Designing a minibinder against a Sphingomonas DUF6950 protein

The target is a DUF6950 family protein from Sphingomonas, possibly just one domain of it.

Target sequence: MTALGEFLRNAALDRSPWNCSTMPADWCMSLGFPDFAAQWRGIVDPAECEAAPAEAGGLAILWARGIADGLDEATAPFMPGDIGVISLYGFEGGGIYTGDKWALRRPRGVVCSQIPDSAIIAAWRPWAR

The binder is a helical miniprotein of 63 residues.

Starting sequence: SKEEKKEDKAVLDLVDILAEYPTEPKEGYKIIDKLIEKLKEAGKDKLVEQVKEKVKKFFKENN

Folding the sequences together gives this model.
Amino acid sequence: MTALGEFLRNAALDRSPWNCSTMPADWCMSLGFPDFAAQWRGIVDPAECEAAPAEAGGLAILWARGIADGLDEATAPFMPGDIGVISLYGFEGGGIYTGDKWALRRPRGVVCSQIPDSAIIAAWRPWAR
Amino acid sequence: SKEEKKEDKAVLDLVDILAEYPTEPKEGYKIIDKLIEKLKEAGKDKLVEQVKEKVKKFFKENN
């Protein structure tokens, strides 16, 4: 089992409070990077979790500010372990590319969905430090 | 097209995520309503009906 596979298996069992940034940020931290979501990961109330993205002007802008220059930007074709912001018809969410599908956090675990590359509006590639 | 079908399936998967939010289903449905409006603007009428059918099923199962 790969490190990403192990991480996602553990994330699927995790019932801690979360927002759409927390799982991708935890993945980057597991590889030795700073928590790019440090300033908003504490906003986990479902009724309030959209406040930080809304203030920033979108989830991708929020992530770009938190990442700054700490991770290399990525574009298609993506590689397993890339993190990215998915935008489809007004939905925005954070995910981790698995090599075929994008893993997304859900209330009770993780779902993997095939997402067209055009819906990935921003992505980054964490490398081990 | 192949890309359009992939996009349609992704939309339906996201609706499943949003409708299954057990602690705050009201927030999930708000996002789904906005999604439906965007799909209508894009001329995706068949997909709109599929999304509405999924939401109706979830509402029936949770009432």

The site on the target spans strand residues Leu88, Phe91, Leu104, Val111 and Ser113, nearby loops carrying Tyr89, Pro107 and Pro116, and a helix around Pro46. All structures and binding effects here are computed by a prediction model, not measured. Each step mutates the best binder so far, the incumbent, and is compared with it.

Problem: What do p.Ala10Arg in helix 1 and p.Tyr21Leu in the following loop do to the starting design?

Solution: The variant is far less likely to bind, by the model, and is dropped. It cannot be placed reliably on the target. Binder Ala10 grazes target Leu88 and residues 113 to 116, where arginine may not fit, while binder Tyr21 rests on target Pro46. Either mutation could be responsible.

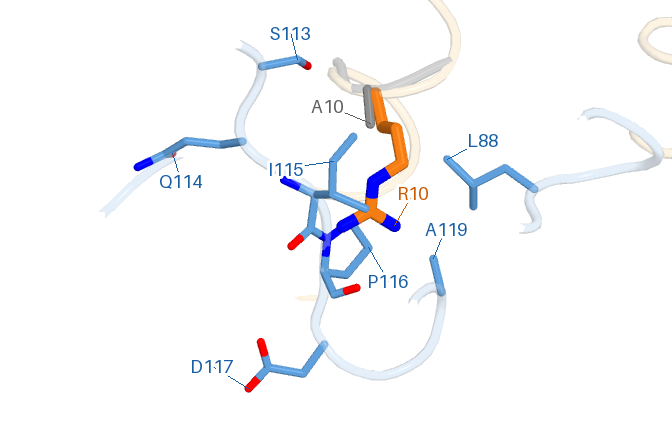
Binder p.Ala10Arg, overlaid on the earlier pose near target Leu88 and Ile115, with the old side chain gray, the new one orange and target residues blue. Here and below, any dashes link polar atoms that lie close in one sampled model; some don't hold up in repeat predictions, and the text doesn't count them.

Problem: How does the design fare with p.Lys6Ile in helix 1 and p.Glu27Tyr in helix 2?

Solution: It is expected to be a stronger binder and becomes the incumbent. The partners are unchanged: target Gln114 and Pro116 for binder position 6, and target Ala47 for position 27. Uncharged, greasier side chains may suit these surfaces, though their separate effects are unknown.

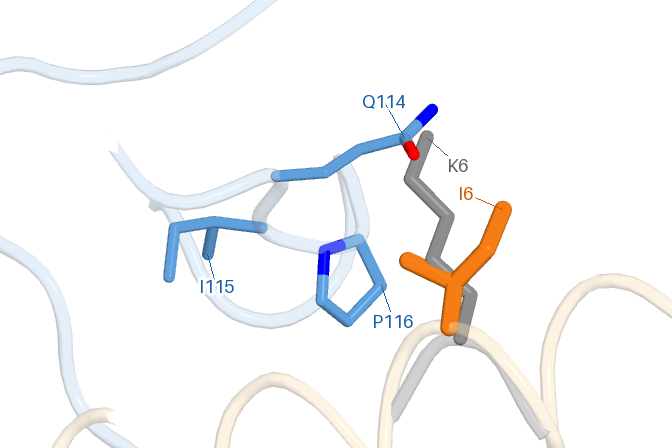
Binder p.Lys6Ile beside target Gln114, Ile115 and Pro116.

Problem: What follows from p.Ile17Gln in helix 1 together with p.Tyr21His?

Solution: A weaker binder is expected, so the incumbent stays. Binder Ile17 lies against target Leu104, Arg106 and Val111; glutamine instead meets target Trp18 and hydrogen-bonds to the Arg105 backbone. Binder His21 keeps target Pro46, loses Pro107 and bonds to the Val44 backbone. The new polar links apparently fail to repay the lost nonpolar packing.

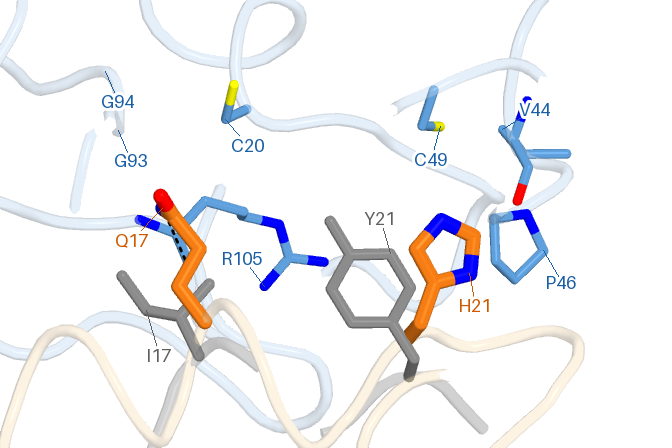
Binder p.Ile17Gln and p.Tyr21His near target Val44, Pro46 and Arg105, with the old binder overlaid on the new pose.

Problem: What does p.Tyr27Leu do alone?

Solution: The variant is about as likely to bind, by the model, and is not kept. Binder position 27 trades contact with target Ala47 for Glu50. An aromatic ring seems unnecessary here.

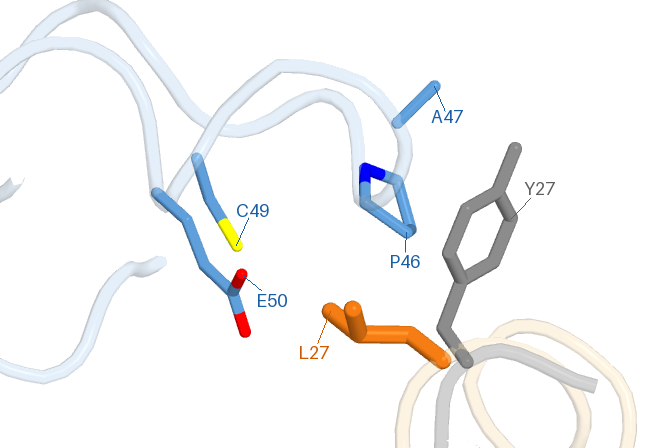
Binder p.Tyr27Leu beside target Ala47 and Glu50.

Problem: What about p.Ala10Phe with p.Leu39Gln in helix 2?

Solution: This is expected to be a much weaker binder and is discarded. No dependable pose emerges. Phenylalanine may crowd the space around binder Ala10, as arginine may have, but the pair also makes binder Leu39, a hydrophobic partner of target Tyr89, polar.

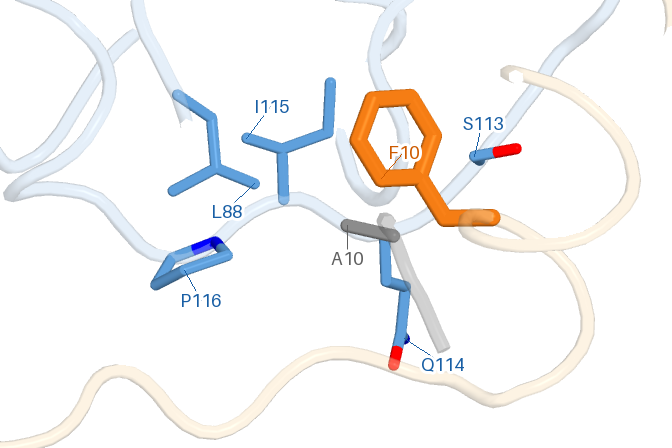
Binder p.Ala10Phe near target Leu88, Ile115 and Pro116.

Problem: How does p.Leu35Met in helix 2 compare?

Solution: By the model, it is more likely to bind, and it takes over as incumbent. Binder Leu35 touches target Tyr89, whereas methionine reaches Phe91. Its longer, flexible chain probably fits that ring better. Binder Glu20 also gains packing against target Arg106.

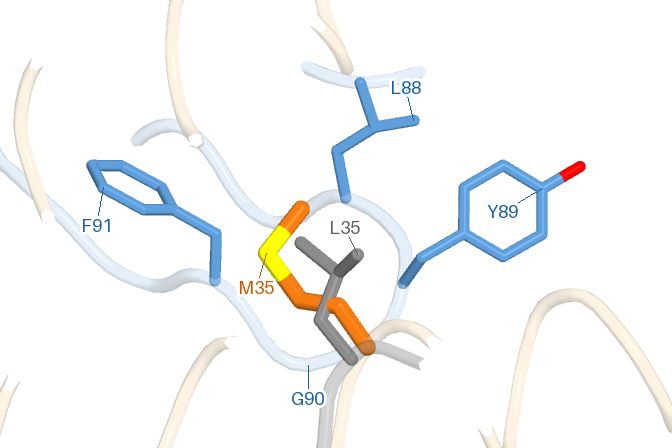
Binder p.Leu35Met near target Tyr89 and Phe91.

Problem: What happens with p.Glu7Asp and p.Asp13Ser, both in helix 1?

Solution: The design is expected to be a weaker binder and is set aside. Binder Glu7 lies against target Leu88, Tyr89 and Pro116 and hydrogen-bonds to Tyr89; the shorter aspartate only brushes them. Binder Ser13 keeps the hydrogen bond to target Ser113 but loses the packing. Both side chains may simply be too short.

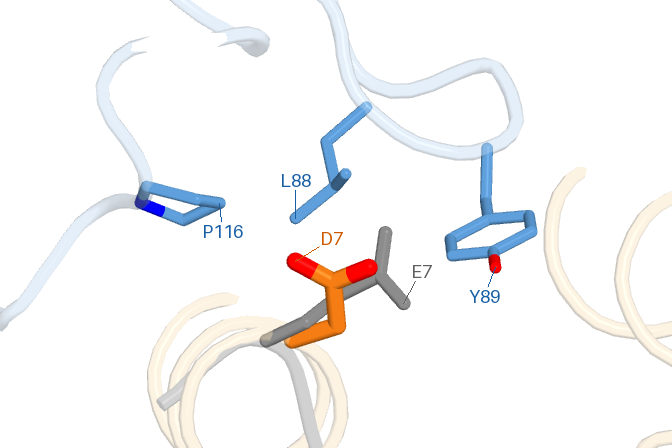
Binder p.Glu7Asp near target Leu88, Tyr89 and Pro116.

Problem: What is the effect of p.Leu14Ile in helix 1?

Solution: Predicted binding is essentially unchanged, and the incumbent remains. Either isomer sits against target Leu88 and Phe91, suggesting that this hydrophobic patch tolerates both shapes. Binder Lys38 loses its contact with target Gly90 at no evident cost.

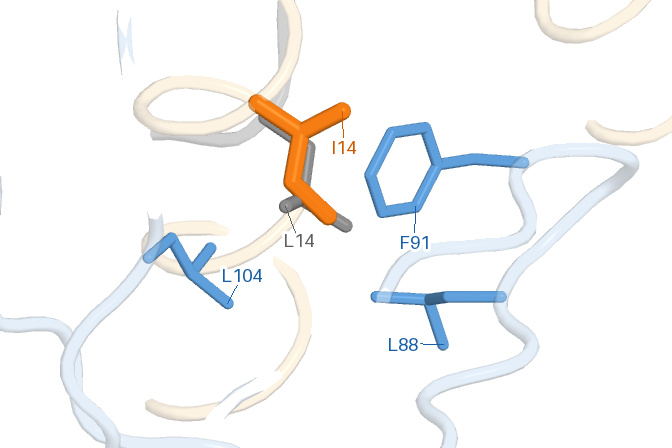
Binder p.Leu14Ile near target Leu88, Phe91 and Leu104.

Problem: What comes of p.Thr23Asp and p.Pro25Ser in the loop between helices 1 and 2?

Solution: A stronger binder is expected, and both mutations enter the incumbent. Neither original residue touches the target consistently, and afterwards only binder Ser25 skims target Pro46. Direct contacts hardly explain the gain. The loop may settle differently, since binder Tyr21 now also meets target Trp18.

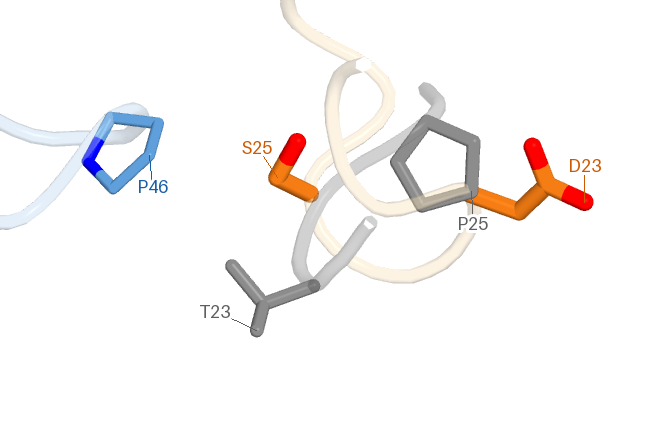
Binder p.Pro25Ser and p.Thr23Asp with target Pro46, the old binder overlaid on the new pose.

Problem: How do p.Glu7Tyr and, in helix 2, p.Lys38Ala fare?

Solution: The pair leaves the design less likely to bind, by the model, and is dropped. Binder Tyr7 retains target Leu88 and Pro116 and hydrogen-bonds to Ser118, but gives up Tyr89. Binder position 38 still touches target Tyr89 as alanine. The lost Tyr89 bond is a plausible cause, though binder Ala10 also leaves target Ile115.

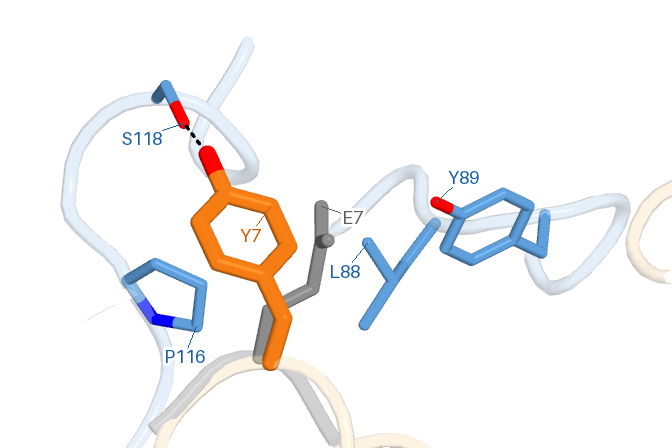
Binder p.Glu7Tyr near target Tyr89, Pro116 and Ser118.

Problem: What do p.Asp8Asn and p.Asp13Asn in helix 1 change?

Solution: The variant is expected to bind about equally well and is not adopted. Binder position 8 has no lasting target contact either way. Binder Asn13 keeps both the packing and the hydrogen bond with target Ser113, so a negative charge appears dispensable there.

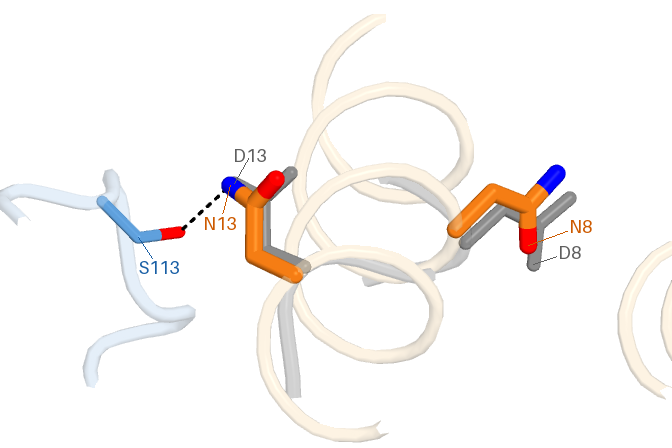
Binder p.Asp13Asn and p.Asp8Asn with target Ser113.

Problem: What if p.Asp13Asn is combined with p.Leu14Ile?

Solution: The modelled likelihood of binding stays about level, so the incumbent holds. Binder Asn13 preserves the contacts with target Ser113, while binder Ile14 keeps target Phe91 but loses Leu88. These conservative swaps seem tolerated together.

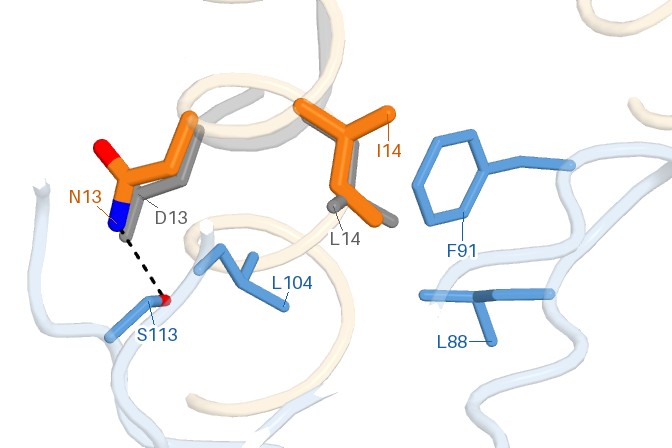
Binder p.Leu14Ile and p.Asp13Asn near target Leu88, Phe91 and Ser113.

Problem: What results from p.Glu7Gln with p.Ile17Gly?

Solution: The design is much less likely to bind, by the model, and is discarded. Binder Gln7 keeps its packing but not the hydrogen bond to target Tyr89. Glycine at binder position 17 abandons target Leu104 and Val111 and may destabilize the helix. The binder shifts, pulling its Leu14 off target Leu88 and its Leu18 off target Phe91. Losing the isoleucine plausibly matters most, but it is not tested alone.

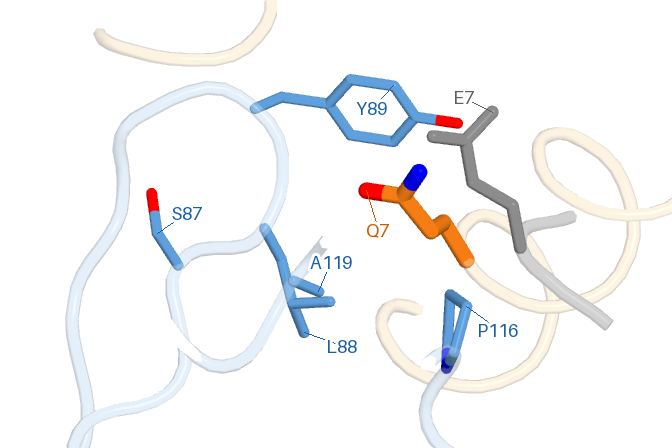
Binder p.Glu7Gln near target Leu88, Tyr89 and Pro116.

Problem: How does p.Met35Leu behave alongside p.Gln50Lys in helix 3?

Solution: It is expected to be a weaker binder, and neither mutation is kept. Binder position 35 returns from target Phe91 to Tyr89, while position 50 makes no regular target contact as either residue. This agrees with the earlier single mutation favoring methionine.

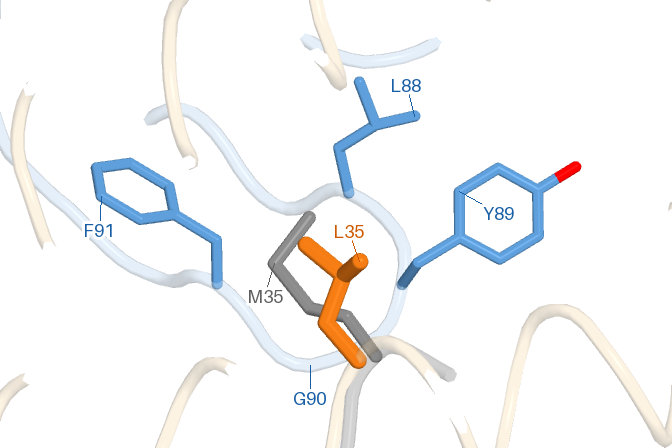
Binder p.Met35Leu near target Tyr89 and Phe91.

Problem: And p.Met35Leu alongside p.Glu20Lys in helix 1?

Solution: A far weaker binder is expected, and the incumbent stays. Binder Leu35 again settles on target Tyr89. Binder Glu20 forms a salt bridge with target Arg106 and rests against Pro107; lysine loses the bridge and scarcely reaches Pro107. The steeper drop than in the previous step suggests that placing a positive charge near the arginine adds a cost.

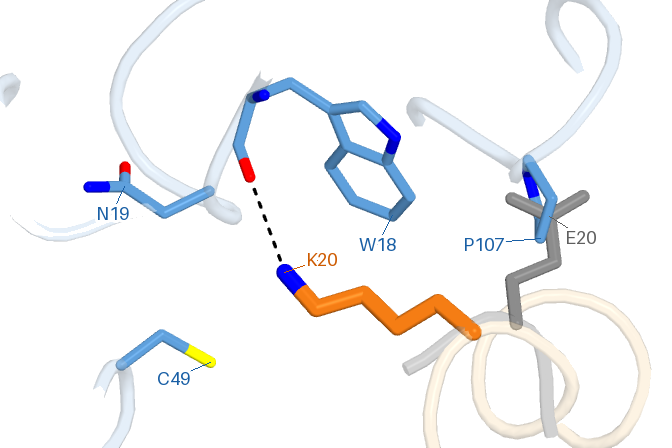
Binder p.Glu20Lys near target Trp18 and Pro107, with the old binder overlaid on the new pose.

Problem: What do p.Glu7Trp and p.Leu39Met do?

Solution: By the model, they make the design far less likely to bind, and both are dropped. Binder Trp7 touches target Leu88, Pro116 and Ala119 but loses Tyr89, which binder Met39 still contacts. Binder Ala10 and Val11 lose target Ile115 and Leu88 respectively, hinting that the bulky ring disturbs helix 1.

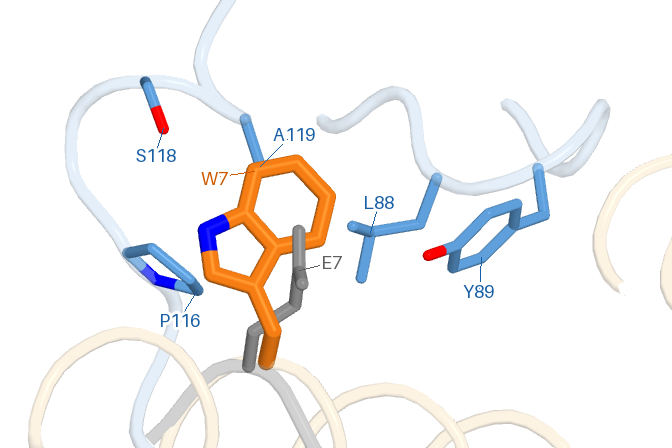
Binder p.Glu7Trp near target Tyr89, Pro116 and Ala119.

The best design overall carries p.Lys6Ile, p.Thr23Asp, p.Pro25Ser, p.Glu27Tyr and p.Leu35Met. It is expected to be a much stronger binder than the starting design, and its interface is predicted with confidence.

Final sequence: SKEEKIEDKAVLDLVDILAEYPDESKYGYKIIDKMIEKLKEAGKDKLVEQVKEKVKKFFKENN

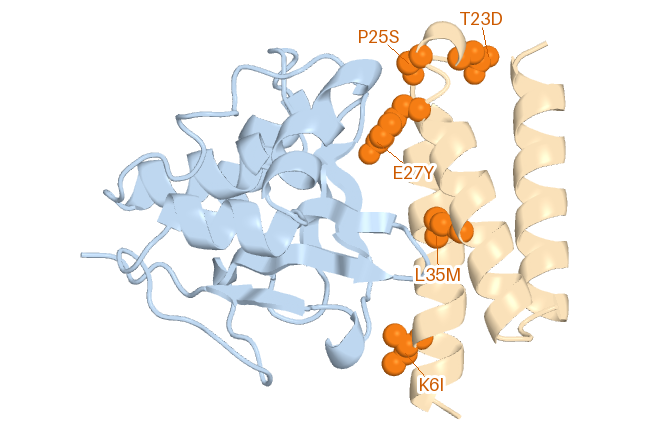
The final complex, with the target pale blue, the binder pale orange and the side chains that differ from the start as orange spheres.

The predictions favor hydrophobic cover for the target's strands: binder Leu14 or Ile14, Leu18 and Met35 around target Phe91, and binder Ile17 on target Leu104 and Val111. Binder Val11, Lys38 and Leu39 surround target Tyr89. At the edges, the favored design has Ile6 against target Pro116, and Tyr21 and Tyr27 near target Pro46, with leucine also acceptable at 27. Its loop carries Asp23 and Ser25.

Among polar contacts, the predictions favor binder Glu7 bonding to target Tyr89, binder Asp13 or Asn13 at target Ser113, and binder Glu20 paired with target Arg106. They argue against bulk at binder position 10, replacing Glu7, a polar residue or glycine at 17, and a positive charge at 20, although each of these warnings rests on paired mutations.